Working out what a nanobody needs against a Burkholderia lipase family protein, one mutant at a time

The chemical problem here is a mixed surface. The target is a lipase family protein from Burkholderia, possibly just one domain of it, and lipases are enzymes that cut the ester bonds of fats. The patch in question puts greasy residues (P42, L46, L47, A49, A50, V73, A74, L75) right beside positively charged ones (R37, R43, R71), with the acidic D65 close by. A binder has to cover the grease without stranding a charge, and satisfy the arginines without wasting the grease.

Everything said here about structure and binding comes from computer predictions, and none of it has been measured.

Target sequence: MTLVGHSLGAALAICAAAALTSAGRAPAAVYGFEPPRVAAGPRLGLLLAAVQINLFKNGNDVVPDVPLGWRHVALLTHIGVPALPFPNVEDHAIDRVIAALAPSTLGSTK

Starting nanobody: QVQLQESGGGLVQAGGSLRLSCAASGSISEDSLMGWYRQAPGKQRELVAAILDDVLTIYANSVKGRFTISRDNAANTVYLQMNSLKPEDTAVYYCNVQDFDDSGEAYDYWGQGTQVTVSS

Folding the sequences together gives this model.
């Protein structure tokens, strides 16, 4: 079973993975797009150490930078081209995330 | 930047024991996650054991009761005591450290791997 989510849905997918892992039913993988930070400390990462977790941050989306003082449970893959040179919410939109993952972005001229 | 040095692998008969060590050089945070993963030929890398601080541990079901992970925080070193070894434990064993930067992003550091071979 693979869990997938964007924004709040990504945070819920990670929490669901923790619950399933605690029940002995760990998912095969988690894919989270533009997740906020879900871990207040290192214990969640320990619980999920055996789960394949794939997290993505598009451009300068501010959502993966909050809440301050919290952390992610896995490495972020940085994708896309920032809409602005500073943290913003325009890079959070799912249609921009989808565009950043599409092969056609390889042919774009800057 | 963290560099990892593994040692303690080798050839051992089934039922034997080995102790793996992994020393981390460089700066790691107090709440870094240290662990051991293994990869057998033709298989994906799998978690063996992980430790947080020197007390919180998790083990793969296949090694529970046989392997013990421990950590010396003063030496930035993680150990894996492997007892009652089976041929199925034959793999390359990798040390891993997951740590975080000031922005809350995770970094993984991996050792070069040490071969463990368990003969029948």
């Amino acid at each position: 079973m693979t869990l997938v989510g964007h924004s709040l849905g990504a945070a819920l997918a990670i929490c669901a993975a923790a619950a399933l892992t605690s029940a002995g039913r760990a998912p095969a993988a988690v894919y989270g797009f533009e997740p906020p930070r879900v871990a207040a400390g290192p214990r969640l990462g320990l619980l999920l150490a055996a789960v394949q977790i794939n997290l993505f941050k598009n451009g300068n989306d501010v959502v993966p930078d909050v809440p301050l003082g919290w952390r992610h449970v896995a490495l972020l893959t940085h994708i896309g081209v920032p809409a602005l040179p500073f943290p913003n919410v325009e890079d959070h939109a799912i249609d921009r995330v989808i565009a950043a993952l599409a092969p056609s972005t390889l042919g774009s001229t800057k | 930047q963290v560099q990892l040095q593994e040692s303690g692998g080798g050839l051992v008969q089934a039922g034997g024991s080995l102790r793996l060590s992994c020393a981390a050089s460089g700066s790691i945070s107090e709440d870094s996650l240290m662990g051991w993963y293994r990869q057998a030929p033709g298989k994906q890398r799998e978690l063996v054991a992980a430790i947080l601080d020197d007390v919180l541990t998790i083990y793969a079901n296949s090694v529970k009761g046989r392997f013990t992970i421990s950590r010396d925080n003063a030496a930035n070193t993680v150990y894996l005591q492997m007892n009652s070894l089976k041929p199925e434990d034959t793999a390359v064993y990798y040390c891993n450290v997951q740590d975080f930067d000031d922005s809350g992003e995770a970094y993984d550091y991996w050792g070069q791997g040490t071969q463990v071979t368990v003969s029948s």

Numbering simply runs along each chain as shown, so it won't match the usual antibody schemes. Both chains have an L47 and an A50, so watch whose residue is meant.

In the starting model, the binder's L33 (first CDR loop) and L52, L56 and I58 (second) cover the target's P42, R43 and L46. Binder D31 forms a salt bridge with target R71. In the third loop, F100 lies on R71 and H72, the backbone of S103 hydrogen-bonds to R37, and A106 touches A74. From the framework, Y37 hydrogen-bonds to the backbone of target A49, and L47 rests on target A49 and A50. Each mutant below was built on the best design so far, which I'll call the baseline.

Consider Q98E plus A106L, both in the third CDR loop. Relative to the baseline, the predicted affinity was lowered, and by a lot. Q98 had only grazed the target's V73, A74 and L75, while A106 sat against A74. The mutant gave no reliable placement on the target, so there are no new contacts to read. One plausible reason is that E98 brought a negative charge to a greasy stretch, but the two mutations came together and neither can be blamed alone. The baseline stayed as it was.

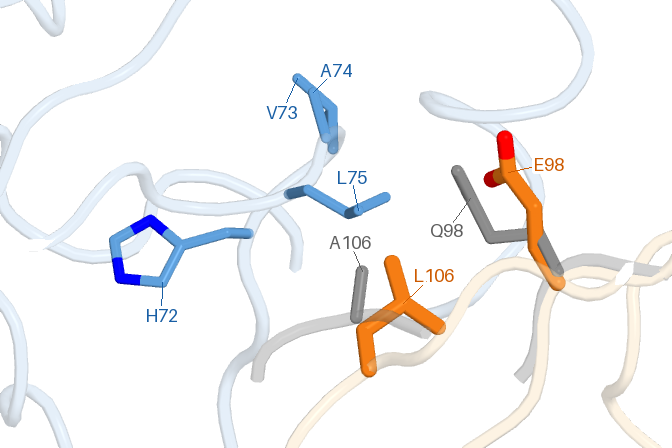
Close-up of Q98E and A106L laid onto the earlier design's pose, with the old side chains in gray, the new ones in orange and target residues H72, V73, A74 and L75 in blue. Throughout, dashed lines are the polar contacts of just the one model drawn; the text counts only contacts that most of the models share.

Incorporating L56R, I58Y and Y107N was predicted to reduce affinity, again by a large margin. L56 had been lying on target R43 and I58 on target L46, both from the second CDR loop, while Y107 in the third made only slight contact with L75. Here too the model lost any trustworthy pose. R56 would have put a positive charge next to the positive R43, which may have hurt, though with three mutations at once that remains a guess. None was kept.

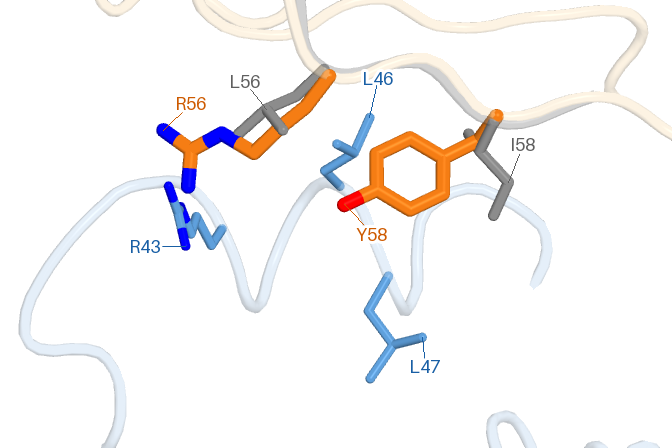
Close-up of L56R and I58Y laid onto the earlier design's pose, with target residues R43, L46 and L47.

The L33I mutant, changed in the first CDR loop, was scored against the baseline, and its predicted binding was judged better. L33 had rested on target L46; I33 kept that contact and added G45. Elsewhere, the backbone of binder G104 picked up a hydrogen bond with the backbone of H72. Isoleucine is as greasy as leucine but branches differently, so a slightly better fit to the surface is a reasonable inference. L33I was carried forward.

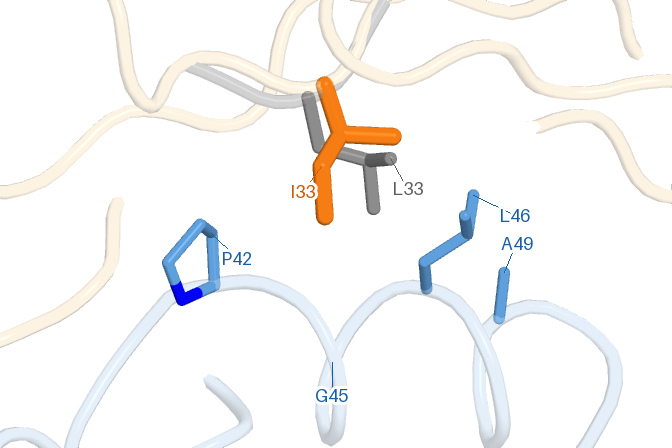
Close-up of L33I with target residues P42, G45, L46 and A49.

Computationally, the binder carrying F100S, in the third CDR loop, bound favorably compared with the baseline. Both the old phenylalanine and the new serine sat against target R71, so the contact list hardly explains the gain. A small polar side chain may simply be more at ease beside a charged arginine than a large greasy ring. F100S joined the baseline.

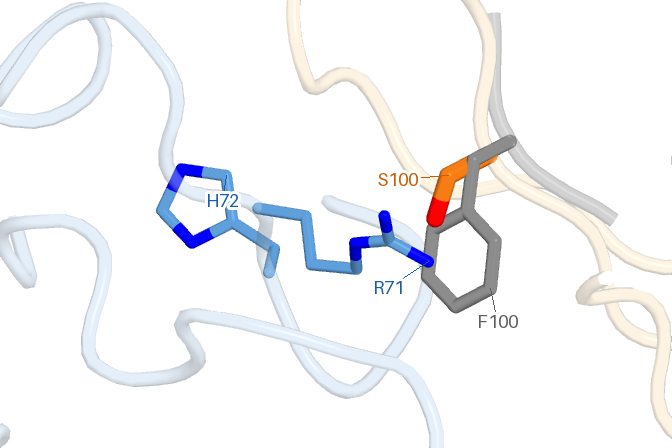
Close-up of F100S with target residues R71 and H72.

Consider L52F plus L56Y, both in the second CDR loop. Relative to the baseline, predicted affinity was lowered severely. L52 had been covering P42, R43 and L46 on the target, and L56 had been lying on R43. With both replaced by aromatic residues, the model had no dependable pose. The likeliest reading is that the larger rings didn't fit where leucines had, but the pair can't be split. Both leucines stayed.

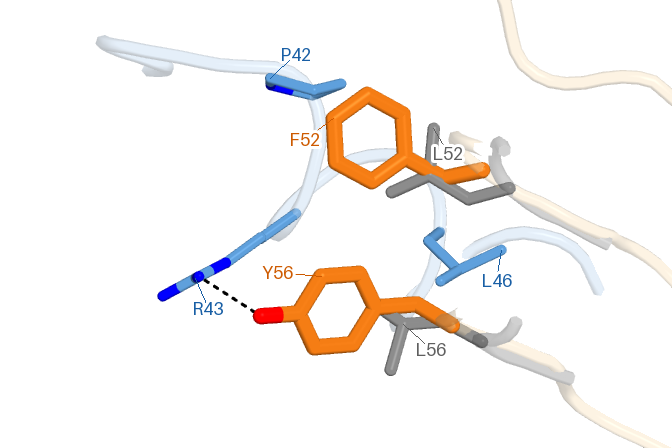
Close-up of L52F and L56Y with target residues P42, R43 and L46.

Incorporating A106L by itself was predicted not to alter affinity appreciably. A106 had touched H72 and A74; L106 reached V73 and L75 as well, and neighboring E105 gained a hydrogen bond to H78. Against that, I33 lost G45, Y37 lost its hydrogen bond to the backbone of target A49, and S100 came away from R71. The extra greasy contact was probably offset by those losses. The result also shifts suspicion for the earlier Q98E/A106L failure toward Q98E, although the baseline had changed in between. A106 was retained.

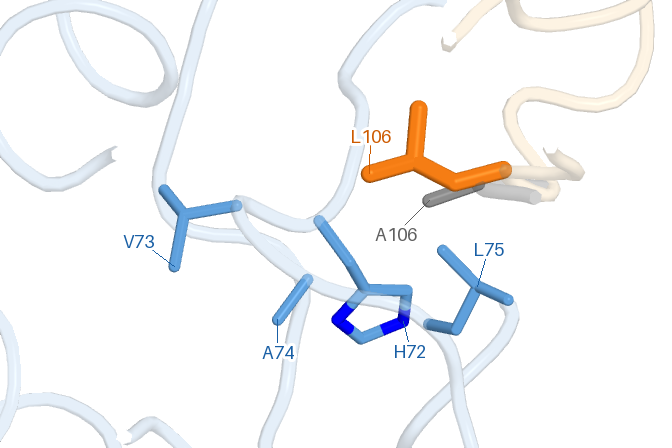
Close-up of A106L with target residues H72, V73, A74 and L75.

The G104Y mutant, in the third CDR loop, was scored against the baseline, and its predicted binding was judged worse. G104 had been joined to H72 by a backbone-to-backbone hydrogen bond. Y104 instead spread over R37, G69, W70 and R71, and the bond to H72 was gone. More contact was not better here, perhaps because the bulky side chain cost the loop that bond. The glycine stayed.

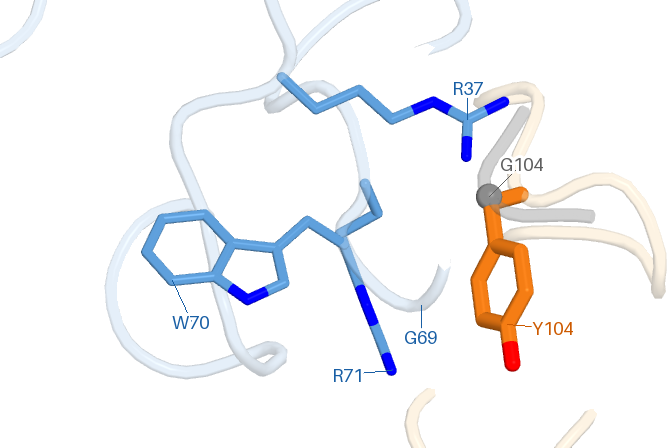
Close-up of G104Y with target residues R37, G69, W70 and R71.

Computationally, the binder carrying I58N (second CDR loop) and S103D (third) bound favorably compared with the baseline. I58 had offered only greasy contact with target L46. N58 kept that contact, and its side chain also hydrogen-bonded to the backbone of target L46 and L47. At 103, the backbone hydrogen bond to R37 was the same before and after. The new polar contact at 58 is the likelier source of the gain, but the two weren't tested apart. Both were carried forward.

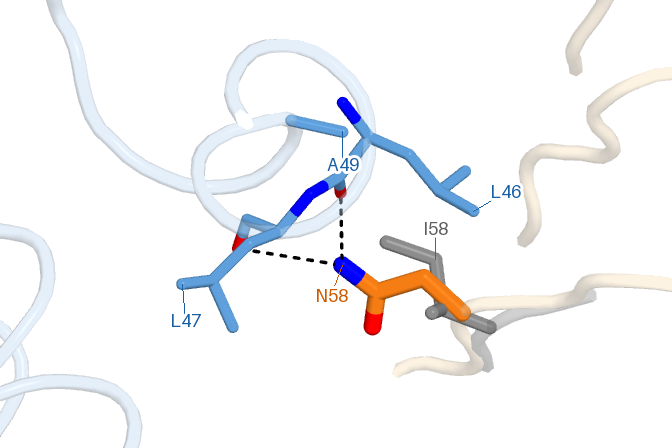
Close-up of I58N with target residues L46, L47 and A49.

Consider S100T plus D103Y, both in the third CDR loop. Relative to the baseline, predicted affinity was neither raised nor lowered to any real degree. T100 still sat against R71, as S100 had, and the backbone of residue 103 still bonded to R37. Threonine is also small and polar, which probably explains why it was tolerated. The baseline kept S100 and D103.

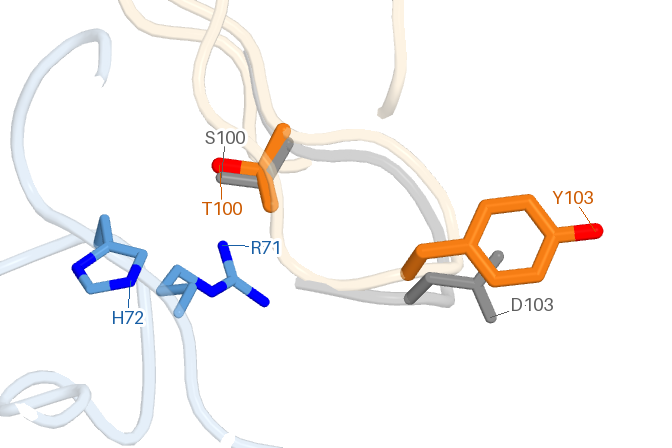
Close-up of S100T and D103Y with target residues R71 and H72.

Incorporating A50E, in the binder's second CDR loop, was predicted to reduce affinity drastically. The binder's A50 had been only lightly in touch with target L46 and A49. With glutamate there, no believable pose came back. A long, charged side chain beside greasy residues is a poor match in both size and polarity, which probably accounts for it. The alanine stayed.

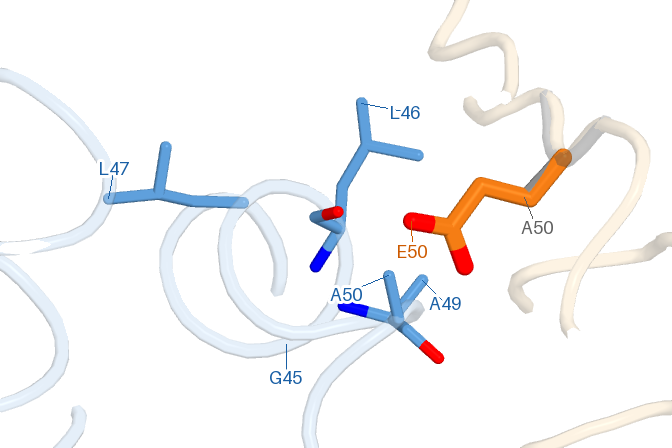
Close-up of A50E laid onto the earlier design's pose, with target residues G45, L46, L47, A49 and A50.

The mutant combining V55G (second CDR loop) with Q98L and A106L (third) was scored against the baseline, and its predicted binding was judged better. Residue 55 had no steady contact with the target before or after, and residue 98 still only brushed V73. L106, however, now covered R71, H72, A74 and L75, where A106 had met only A74. Elsewhere, D54 gained a salt bridge with R43, L56 reached L46, and S100 hydrogen-bonded to R71; D31 lost its packing against R71 but not its salt bridge. The wider greasy cover from L106 may have helped, yet A106L alone had been neutral on an earlier baseline, so the credit belongs to the set. All three were carried forward.

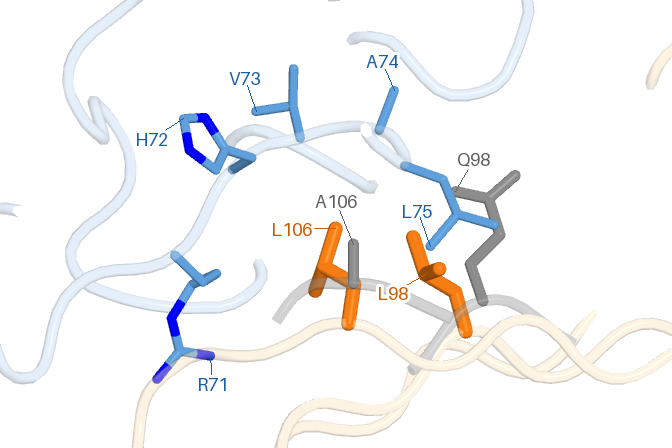
Close-up of Q98L and A106L with target residues R71, H72, V73, A74 and L75.

Computationally, the binder carrying D31N (first CDR loop) and L106N (third) bound comparably to the baseline. D31 had touched P42 and held a salt bridge with R71; N31 kept only packing against R71. L106 gave up its broad greasy contact, but the N106 side chain hydrogen-bonded to the backbone of H72 and A74. L98 also settled on A74, while S100 lost its hydrogen bond to R71 and E105 its salt bridge with R37. New polar contacts probably made up for lost charge and grease. Neither mutation was kept.

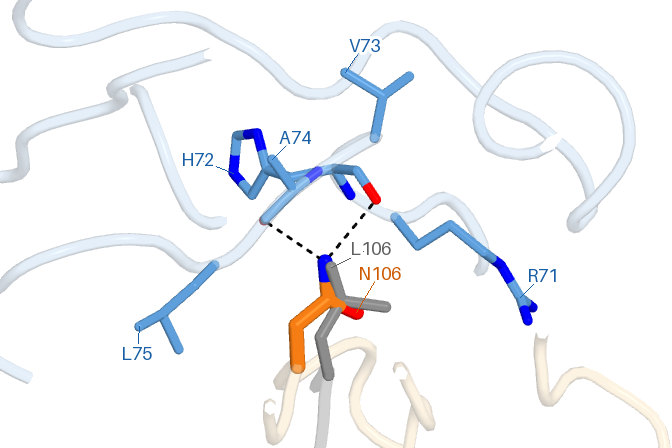
Close-up of L106N with target residues R71, H72, V73, A74 and L75.

Consider I33L, which reverses an earlier change, plus G104K. Relative to the baseline, predicted affinity was neither raised nor lowered noticeably. I33 had covered P42, G45 and L46; L33 kept only L46. G104, by now just skimming R37, W70 and R71, became a lysine lying against G69, W70 and R71. The D31 salt bridge with R71, the L56 contact with L46 and the S100 hydrogen bond to R71 all disappeared. The lysine's added contact may have balanced those losses. I33 and G104 stayed.

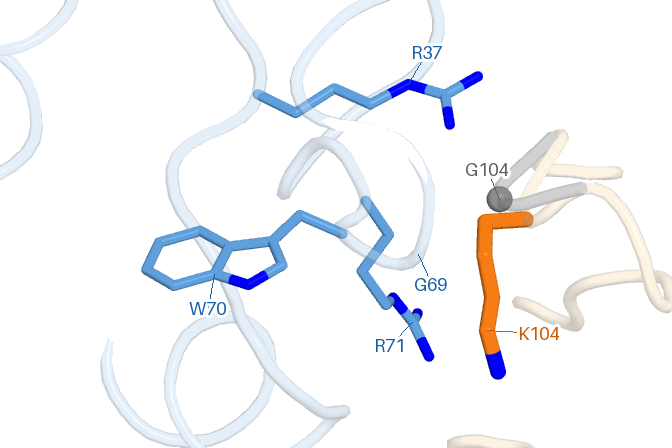
Close-up of G104K with target residues R37, G69, W70 and R71.

Incorporating D103R, in the third CDR loop, was predicted not to alter affinity meaningfully, even though it reverses the charge. The hydrogen bond to R37 comes from the backbone of residue 103, and it was there with either side chain. That probably explains the indifference, and it fits the level result with tyrosine. D103 was retained.

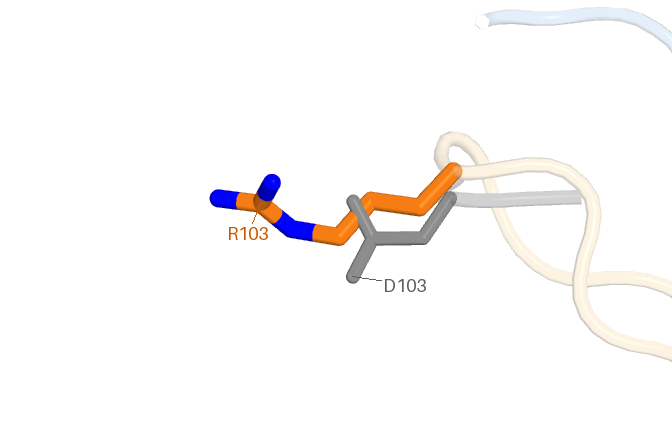
Close-up of D103R, where no target residue is close enough to be drawn.

The mutant with S32A (first CDR loop) and E105R (third) was scored against the baseline, and its predicted binding was judged equivalent. Residue 32 had no steady contact either way. E105 had formed a salt bridge with R37 but also sat near D65, another negative charge; R105 made only faint contact with R37. Losing an attraction and a repulsion together may have roughly cancelled out. The baseline stood.

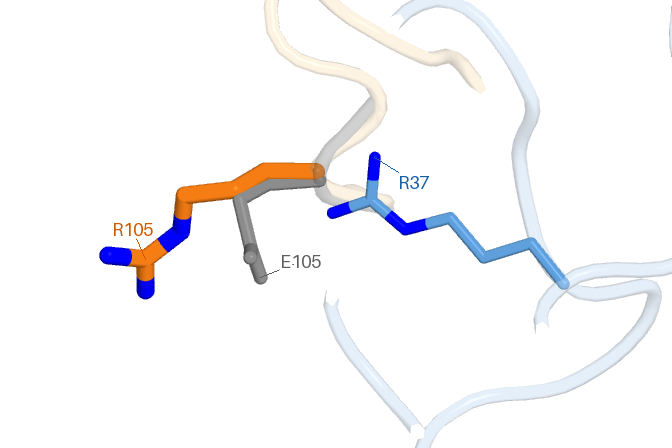
Close-up of E105R with target residue R37.

Computationally, the binder carrying I51L, in the second CDR loop, bound unfavorably compared with the baseline, and the drop was large. I51 had barely met target L46, and the mutant returned no pose worth trusting. Leucine and isoleucine are equally greasy and nearly the same size, so the contacts don't explain this one. I51 stayed.

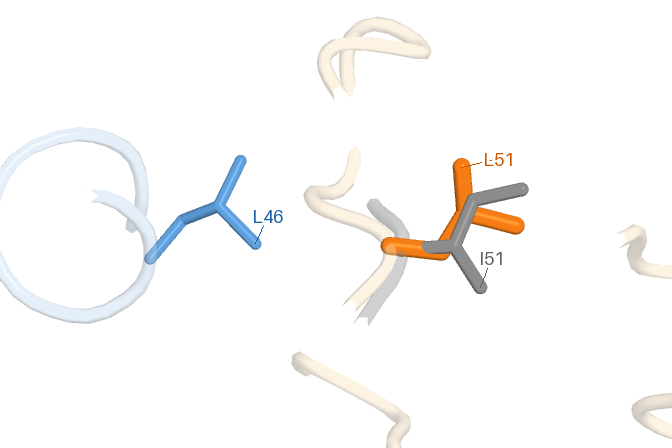
Close-up of I51L laid onto the earlier design's pose, with target residue L46.

That leaves the baseline with L33I, F100S, I58N, S103D, V55G, Q98L and A106L as the best design overall. It was predicted to be far better than the starting nanobody, with a confidently modelled interface.

Final design: QVQLQESGGGLVQAGGSLRLSCAASGSISEDSIMGWYRQAPGKQRELVAAILDDGLTNYANSVKGRFTISRDNAANTVYLQMNSLKPEDTAVYYCNVLDSDDDGELYDYWGQGTQVTVSS

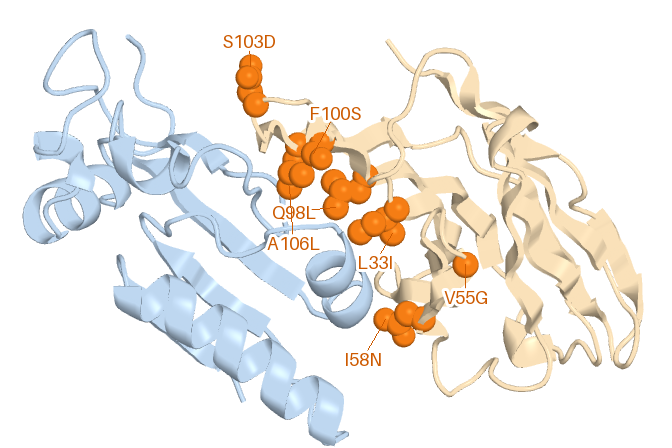
The whole final complex, with the target in pale blue, the binder in pale orange and the side chains that differ from the start as orange spheres.

So what does this target want? Around its P42, G45 and L46, the predictions favor medium-sized greasy side chains: isoleucine at 33 (leucine came out level when paired with G104K) and leucines at 52 and 56. Aromatics at 52 and 56 failed together, and arginine at 56 failed in a triple mutant, so avoid them, with some doubt about which change did the harm. Position 58 is best filled by asparagine, which can touch L46 and also bond to the backbone there. Keep 50 small and uncharged, and leave I51 alone even though the reason is unclear.

Along H72 to L75, leucine at 106 gives broad cover, and asparagine looked workable alongside D31N. Leucine is a sensible choice at 98, while glutamate there is suspect. Beside R71, position 100 favors something small and polar. Position 103 contributes through its backbone, so its side chain is fairly free. Glycine is the safe choice at 104: tyrosine hurt, and lysine was merely tolerated.

The arginines do invite acids, and the final model has D31 on R71, D54 on R43 and E105 on R37. Still, mutants that replaced D31 or E105 held level, each alongside another mutation, so treat those salt bridges as useful rather than essential. D54 was never varied. Overall, the predictions favor a snug greasy fit with a few well-placed polar contacts, and they count against bulk or charge pushed into the greasy parts.